A nanobody against the first helix of a response regulator

Let's start with a proline. It opens the last helix of a bacterial response regulator, a signalling protein of the kind usually switched by phosphorylation, here from an Acidobacteriota bacterium. Around it lies the surface our binder has to cover.

Target sequence: MKILVVDDDPAMLIVAALALEKIGGHEVLQAQDGAEAIQCAKEKRPDAILMDMVMPDLDGPDVLEKLRAHEETGQIPVIFHTAKNSPSDVRSMLALGAKGVIGKPFDPLMLPGEIARILQS

That proline is Pro108. Beside it runs the first helix, with Ala11, Ile14, Val15 and Leu18 making a greasy stripe, Lys22 adding a positive charge further along, and Asp107 a negative one at the edge. Everything here, structures and outcomes alike, is computed, and none of it comes from a test at the bench.

The binder is a nanobody, numbered straight along its chain.

Starting nanobody: QVQLQESGGGLVQPGGSLTLSCAASGYTSTVLFSGWFRQAPGKENEGVAAILPAIGETTYADSVKGRFTISRDNAKDTVYLRMNSLKPEDTAIYYCASIRRSLRTGEKYTYWGQGTQVTVSS

The two are predicted to dock like this:
Amino acid sequence: MKILVVDDDPAMLIVAALALEKIGGHEVLQAQDGAEAIQCAKEKRPDAILMDMVMPDLDGPDVLEKLRAHEETGQIPVIFHTAKNSPSDVRSMLALGAKGVIGKPFDPLMLPGEIARILQS
Amino acid sequence: QVQLQESGGGLVQPGGSLTLSCAASGYTSTVLFSGWFRQAPGKENEGVAAILPAIGETTYADSVKGRFTISRDNAKDTVYLRMNSLKPEDTAIYYCASIRRSLRTGEKYTYWGQGTQVTVSS
């Protein structure tokens, strides 16, 4: 799959990309902020987006709302990755239209399997 | 809390070699990722090399492939960057980073060093 990873922390971007490419066999695109993420989603049309909830300027919910507003990007499944993963936090993110939630930090060995599970549900 | 300290930077001639070290102290949790990043004057911070310690998988920026090697001593919690065939374009402040398993909600999980200068004379 082609997966867009969005996080303002460059270390998180690289660990996710390394895990998804080397362990998952995916093509990985990276974005460091919400505006870059939206532009990349429109241009590259990834099969899924793994997105940080908390970012400066446009946060994860803002980006999700904007993606849903455009027909070309409106159906791309979005998985949030966040340190805030209580049951109530997860329910809130699903209510916003996220496909699933992955906690931070994720185990790089398990990340591709967790994404696959969420996308198949 | 974990503290990371880089060492081994300095001034070298083109074609020269350096080995950077990044030692961790104060840690209590598993290292999920170790990496080297650099920031050259007038450029953004870029990833140089990374390793997933559990399986030894590595990646490198295209500009350093074949010249730089990342490695890690898990017992010492120390990550290394061996830099060969250095070019003036490699001049930058080099930072190490690690991501560690968080034991509690809200606990810090990404750690950065303060940086070490590498200067390759033109």

In its modelled complex, Leu32 and Phe33 of CDR1, Leu52 of CDR2 and Ile99 of CDR3 cover the stripe. Binder Glu57 lies against target Lys22, and Arg101 forms a salt bridge with target Asp107. Each mutant is judged against the best design so far, which at first is this one.

The first mutant is Ala97Val, in CDR3, and it is predicted to show weaker binding than the best design so far. Ala97 only grazes target Ala11, and the valine has no lasting contact at all. Nearby, Ile99 lets go of target Met12. Perhaps the added bulk disturbs the loop without reaching the target. The starting design stays.

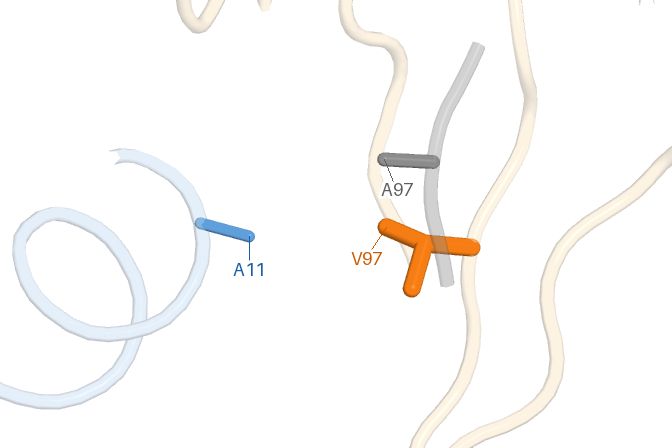
Close-up of Ala97Val, with the old side chain in gray, the new one in orange and target Ala11 in blue. Here and below, any dashes link polar atoms that lie close in one sampled model; a bond that most other predictions lack is treated as absent in the text.

Next come Leu32Arg/Leu52Gly, one substitution in CDR1 and one in CDR2. The predicted outcome, against the best design so far, is a large loss. Leu32 rests on target Pro105 and Pro108, Leu52 on Leu18 and Pro108. The model finds no dependable placement for the mutant, so there are no new contacts to read. Arginine brings charge to a greasy patch and glycine has no side chain to fill it; either could hurt, and we can't separate them. Neither is kept.

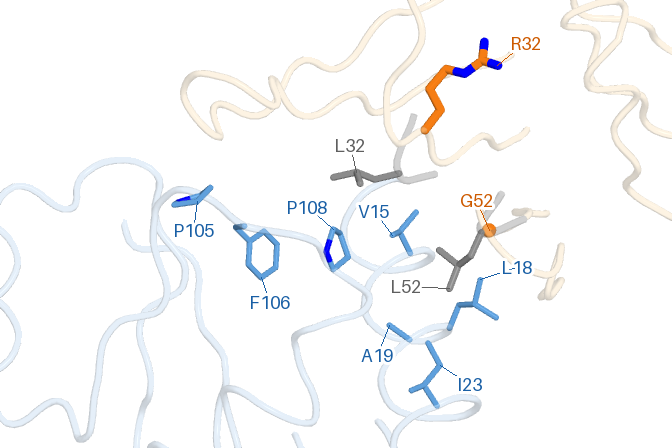
Close-up of Leu32Arg and Leu52Gly, with target Val15, Leu18, Ala19, Ile23, Pro105, Phe106 and Pro108.

Now Phe33Leu/Glu57Phe. This mutant behaves, in the prediction, as a badly compromised binder. Phe33 covers target Ala11, Ile14 and Val15, while Glu57 sits against Lys22. Again the modelled pose can't be trusted. One plausible cost is the lost negative charge beside that lysine, but the leucine may share the blame. The starting design remains the one to beat.

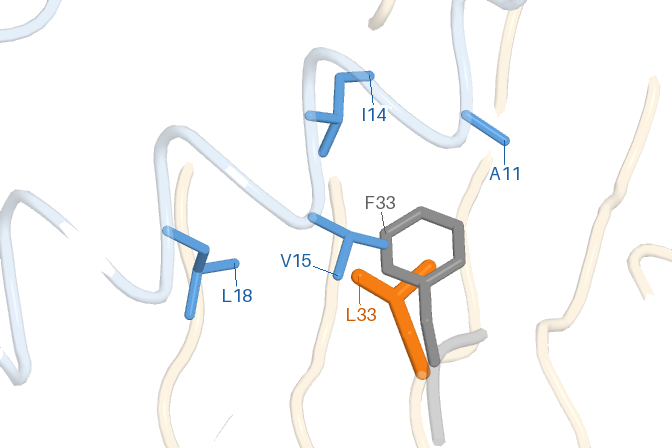
Close-up of Phe33Leu, with target Ala11, Ile14, Val15 and Leu18.

Thr30Ile/Tyr109Lys is predicted to show binding on par with the best design so far. Residue 30 has no steady contact before or after. Tyr109 lies against target Met12, Lys104 and Pro105, and the lysine keeps only a light touch on Pro105. So Tyr109's contacts may be worth little, unless the isoleucine quietly compensates. With no predicted gain, the pair is not carried forward.

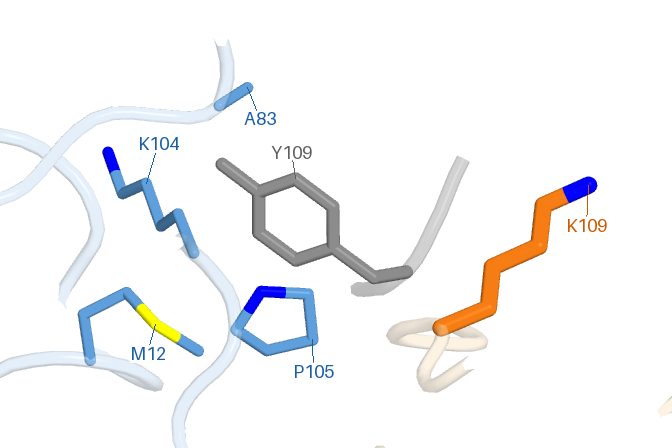
Close-up of Tyr109Lys, with target Met12, Ala83, Lys104 and Pro105.

With Thr58Tyr/Ser102Gly, the predicted outcome is a loss relative to the best design so far. Thr58, in CDR2, brushes target Leu18 and Lys22; the larger tyrosine holds neither. Ser102, in CDR3, sits on target Pro105, and glycine gives that up, having no side chain. Both changes remove contact, and the pair doesn't tell us which matters more. The start still stands.

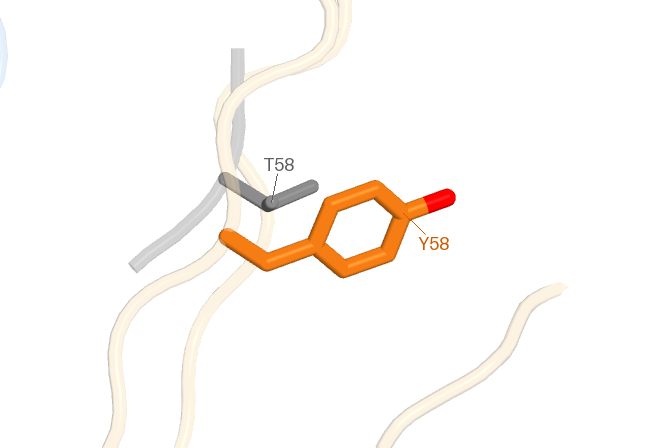
Close-up of Thr58Tyr, where no target residue is close enough to be drawn.

Phe33Met/Lys108Tyr is, by prediction, an improved binder. Met33 keeps all three of Phe33's partners: target Ala11, Ile14 and Val15. Lys108 had no steady partner, whereas Tyr108 lies on target Phe106, Asp107 and Pro108. The salt bridge from Arg101 to Asp107 disappears, yet the predicted balance is favorable. An aromatic ring probably suits the phenylalanine and proline there, though this mutant can't separate the two substitutions. Both are carried forward.

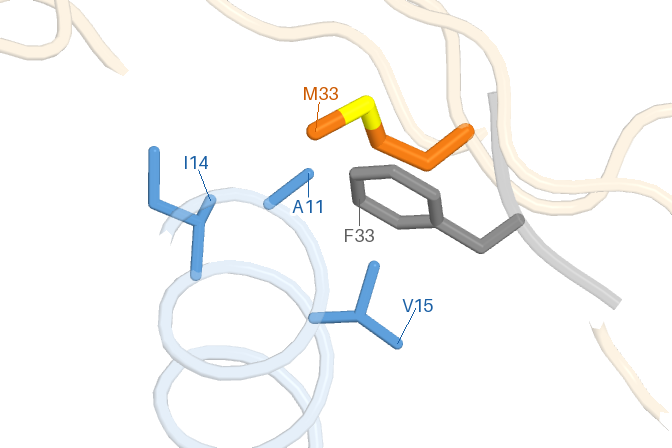
Close-up of Phe33Met, with target Ala11, Ile14 and Val15.

On that new background comes a single substitution, Ile99Tyr, and this mutant is predicted to show stronger binding than the best design so far. Ile99 packs against target Ala11, Met12 and Val15. Tyr99 keeps Met12, adds Pro108, and its side chain hydrogen-bonds to the backbone of Phe106. The whole pose shifts too: framework Asn45 now reaches target Pro10 and, through its own backbone, hydrogen-bonds to Gln32. Tyrosine likely helps by being greasy and polar at once, but the shift may contribute. Tyr99 is kept.

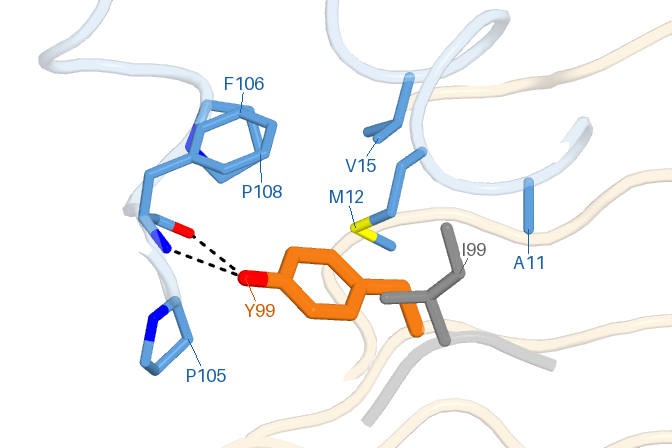
Close-up of Ile99Tyr, with target Ala11, Met12, Val15, Pro105, Phe106 and Pro108.

Ala50Ile, alone in CDR2, is next. Set against the best design so far, its predicted outcome is a heavy loss. Ala50 packs on target Ile14; isoleucine keeps that and adds Leu18. The new side chain gains contact while the prediction goes down, so the contacts don't explain it. My guess is that there is little room for a bigger side chain. Ala50 stays.

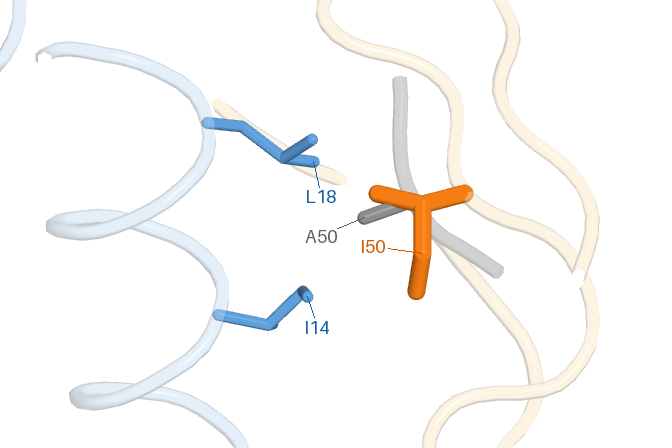
Close-up of Ala50Ile, with target Ile14 and Leu18.

Leu52Ile/Thr59Leu, also in CDR2, behaves as an improved binder in the prediction. Before the change, Leu52 touches only target Leu18; Ile52 reaches Val15, Leu18 and Ala19. Thr59 packs on Ile14 and Leu18, and Leu59 trades Ile14 for Ala17. Swapping a polar threonine for a greasy leucine plausibly suits this helix, but the credit belongs to the pair. Both become part of the best design so far.

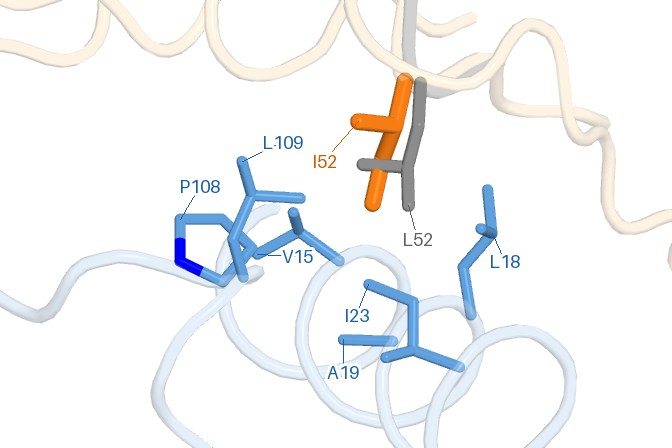
Close-up of Leu52Ile, with target Val15, Leu18, Ala19, Ile23, Pro108 and Leu109.

Ala50Val/Leu59Trp is expected to show much weaker binding than the best design so far. Val50 still touches target Ile14. Trp59 takes Ile14 and Leu18 but gives up Ala17, and elsewhere Asn45 loses its hydrogen bond to Gln32 and Tyr99 its hold on Val15. Too much bulk in CDR2 would fit this, with either residue responsible. Neither is kept.

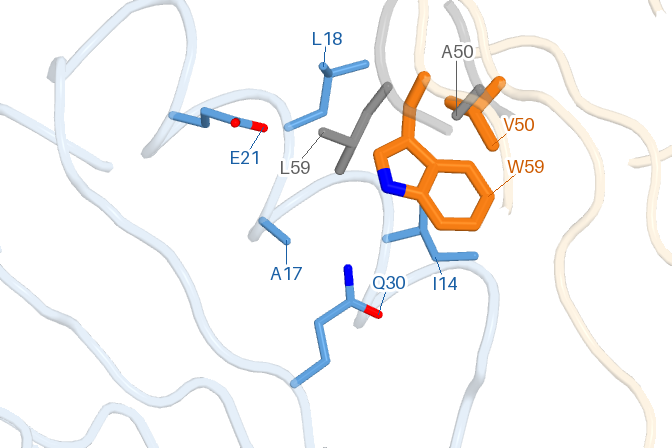
Close-up of Leu59Trp and Ala50Val, with target Ile14, Ala17, Leu18, Glu21 and Gln30.

For Ala50Leu/Thr110Ile, the predicted outcome is again a large loss against the best design so far. Ala50 rests on target Ile14, and Thr110, in CDR3, lightly touches Ala11 and Met12. The mutant's pose is too uncertain to interpret. A larger residue 50 is a reasonable suspect, not a proven one. The best design so far is unchanged.

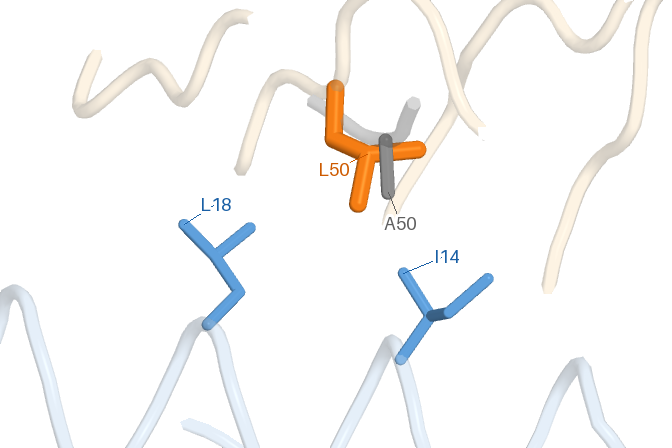
Close-up of Ala50Leu, with target Ile14 and Leu18.

Leu32Trp/Tyr99Glu is predicted to behave as a severely compromised binder. Trp32 gains plenty, touching target Val15, Leu18, Ala19, Pro108 and Leu109 where Leu32 had only Pro108. Glu99, however, keeps just Val15, losing Met12, Pro108 and the hydrogen bond to Phe106's backbone. A negative charge probably sits poorly among these greasy residues, though the tryptophan could also do harm. Leu32 and Tyr99 remain.

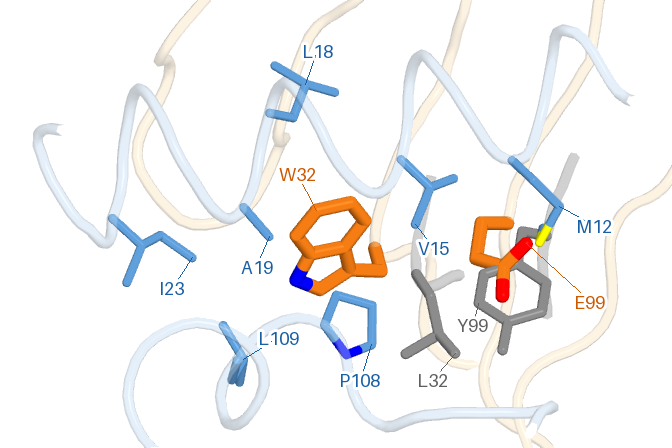
Close-up of Leu32Trp and Tyr99Glu, with target Met12, Val15, Leu18, Ala19, Ile23, Pro108 and Leu109.

The same two positions change in Leu32Pro/Tyr99Asp, which is predicted to show far weaker binding than the best design so far. No reliable pose emerges, so the new contacts are unknown. Aspartate, like glutamate, puts a charge where Tyr99 meets target Met12, Val15 and Pro108, and proline may strain the CDR1 loop. Nothing is carried forward.

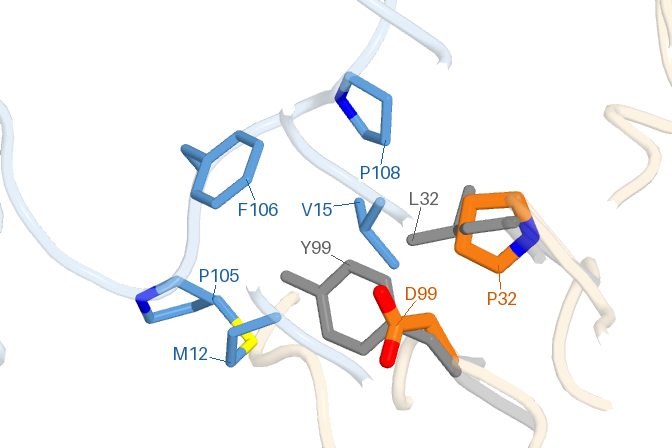
Close-up of Tyr99Asp and Leu32Pro, with target Met12, Val15, Pro105, Phe106 and Pro108.

Consider Ile51Phe/Thr110Ala. The predicted outcome, with the best design so far as the yardstick, is a large loss. This is puzzling, since Ile51 barely reaches target Leu18 and Thr110 only skims Ala11 and Met12. The model can't settle on a pose, and the old contacts don't account for the size of the drop. Both original residues stay.

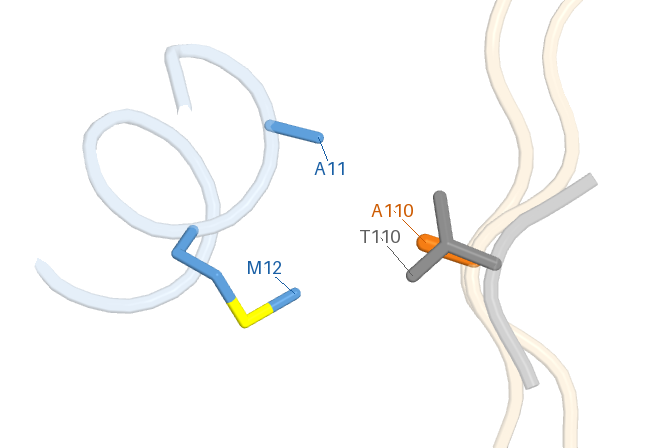
Close-up of Thr110Ala, with target Ala11 and Met12.

Leu32Ile/Ala50Thr behaves, in the prediction, as a strongly compromised binder. Leu32 sits on target Pro108 and Ala50 on Ile14; where their replacements go is unclear. Threonine is both larger and more polar than alanine, which may be the trouble, but the isoleucine isn't cleared. The best design so far holds.

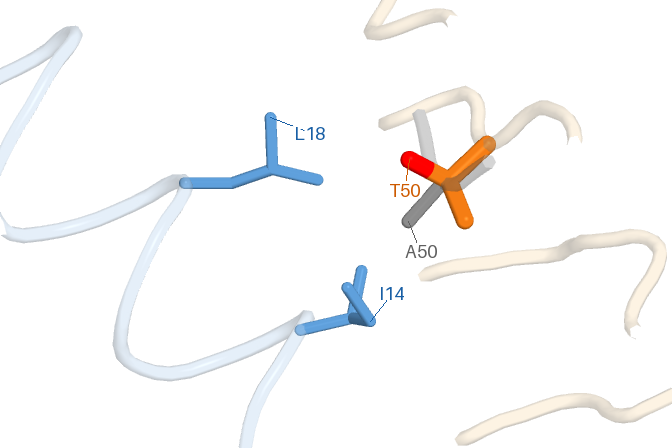
Close-up of Ala50Thr, with target Ile14 and Leu18.

Leu59Val/Tyr99Met is expected to show much weaker binding than the best design so far. Leu59 covers target Ala17 and Leu18, and valine is shorter. Methionine is greasy but has no hydroxyl to replace Tyr99's hydrogen bond to the backbone of Phe106. Either loss could matter, and without a trustworthy pose we can't weigh them. Both substitutions are dropped.

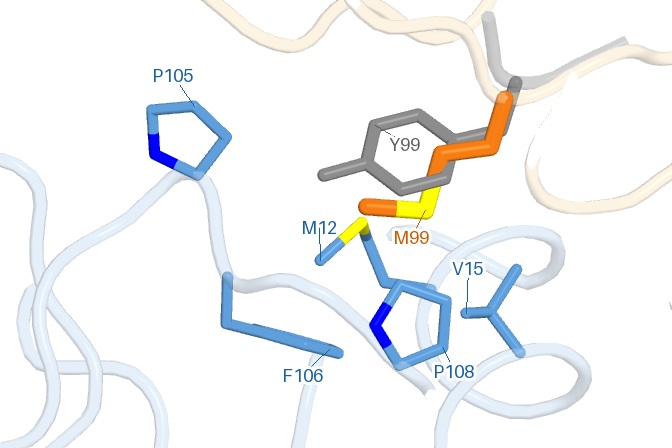
Close-up of Tyr99Met, with target Met12, Val15, Pro105, Phe106 and Pro108.

Then Ile52Met/Tyr99Phe, whose predicted outcome is a large loss beside the best design so far. Met52 keeps target Leu18 and Ala19 and swaps Val15 for Pro108. Phe99 still packs on Met12 and Pro108, but Val15 and the hydrogen bond to Phe106's backbone are gone. The missing hydroxyl is a natural suspect, with Met52 as a possible accomplice. Neither is kept.

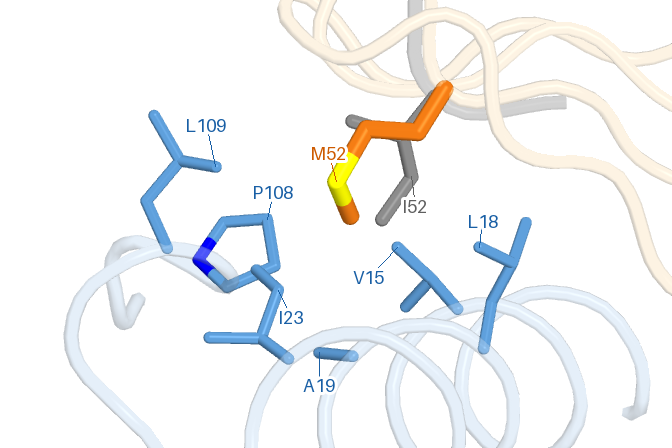
Close-up of Ile52Met, with target Val15, Leu18, Ala19, Ile23, Pro108 and Leu109.

That was the last mutant. The overall best is the design carrying Phe33Met, Leu52Ile, Thr59Leu, Ile99Tyr and Lys108Tyr, predicted to bind far better than the start.

Final nanobody: QVQLQESGGGLVQPGGSLTLSCAASGYTSTVLMSGWFRQAPGKENEGVAAIIPAIGETLYADSVKGRFTISRDNAKDTVYLRMNSLKPEDTAIYYCASYRRSLRTGEYYTYWGQGTQVTVSS

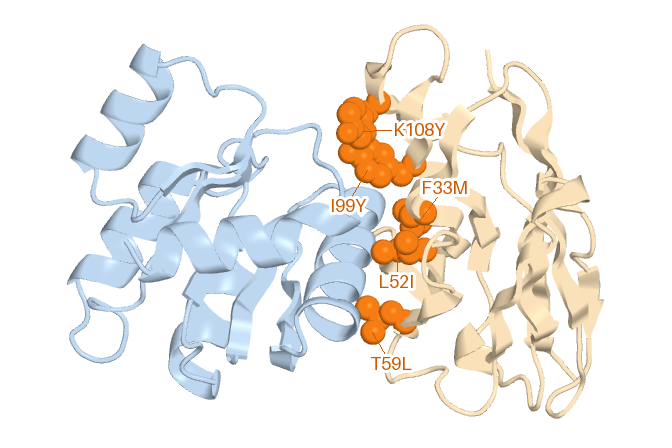
The whole final complex, target in pale blue and binder in pale orange, with the side chains that differ from the start as orange spheres.

So what does this target want from a binder? The predictions favor a greasy surface along the first helix. Binder Met33 covers Ala11 and Val15, Ile52 covers Val15, Leu18 and Ala19, and Leu59 covers Ala17 and Leu18. Those choices arrived in pairs, so their separate worth is open. Position 50 favors a small alanine: isoleucine is predicted to do far worse there on its own, and valine, leucine and threonine all do so in company.

Position 99 has the clearest positive lesson. Tyrosine beats isoleucine as a single substitution, combining greasy contact with a hydrogen bond to the backbone of Phe106; glutamate, aspartate, methionine and phenylalanine all do worse, each alongside another change. Tyr108, near Pro105 and Phe106, looks helpful too, though it came with Met33. At position 32, leucine on Pro108 outlasts arginine, tryptophan, proline and isoleucine, again never tested alone. Keeping Glu57 beside Lys22 also seems prudent.

What the predictions warn against, then, is bulk at position 50, charge at position 99, and the assumption that more contacts mean better predicted binding. Ala50Ile gains contact at its own position and still falls far behind.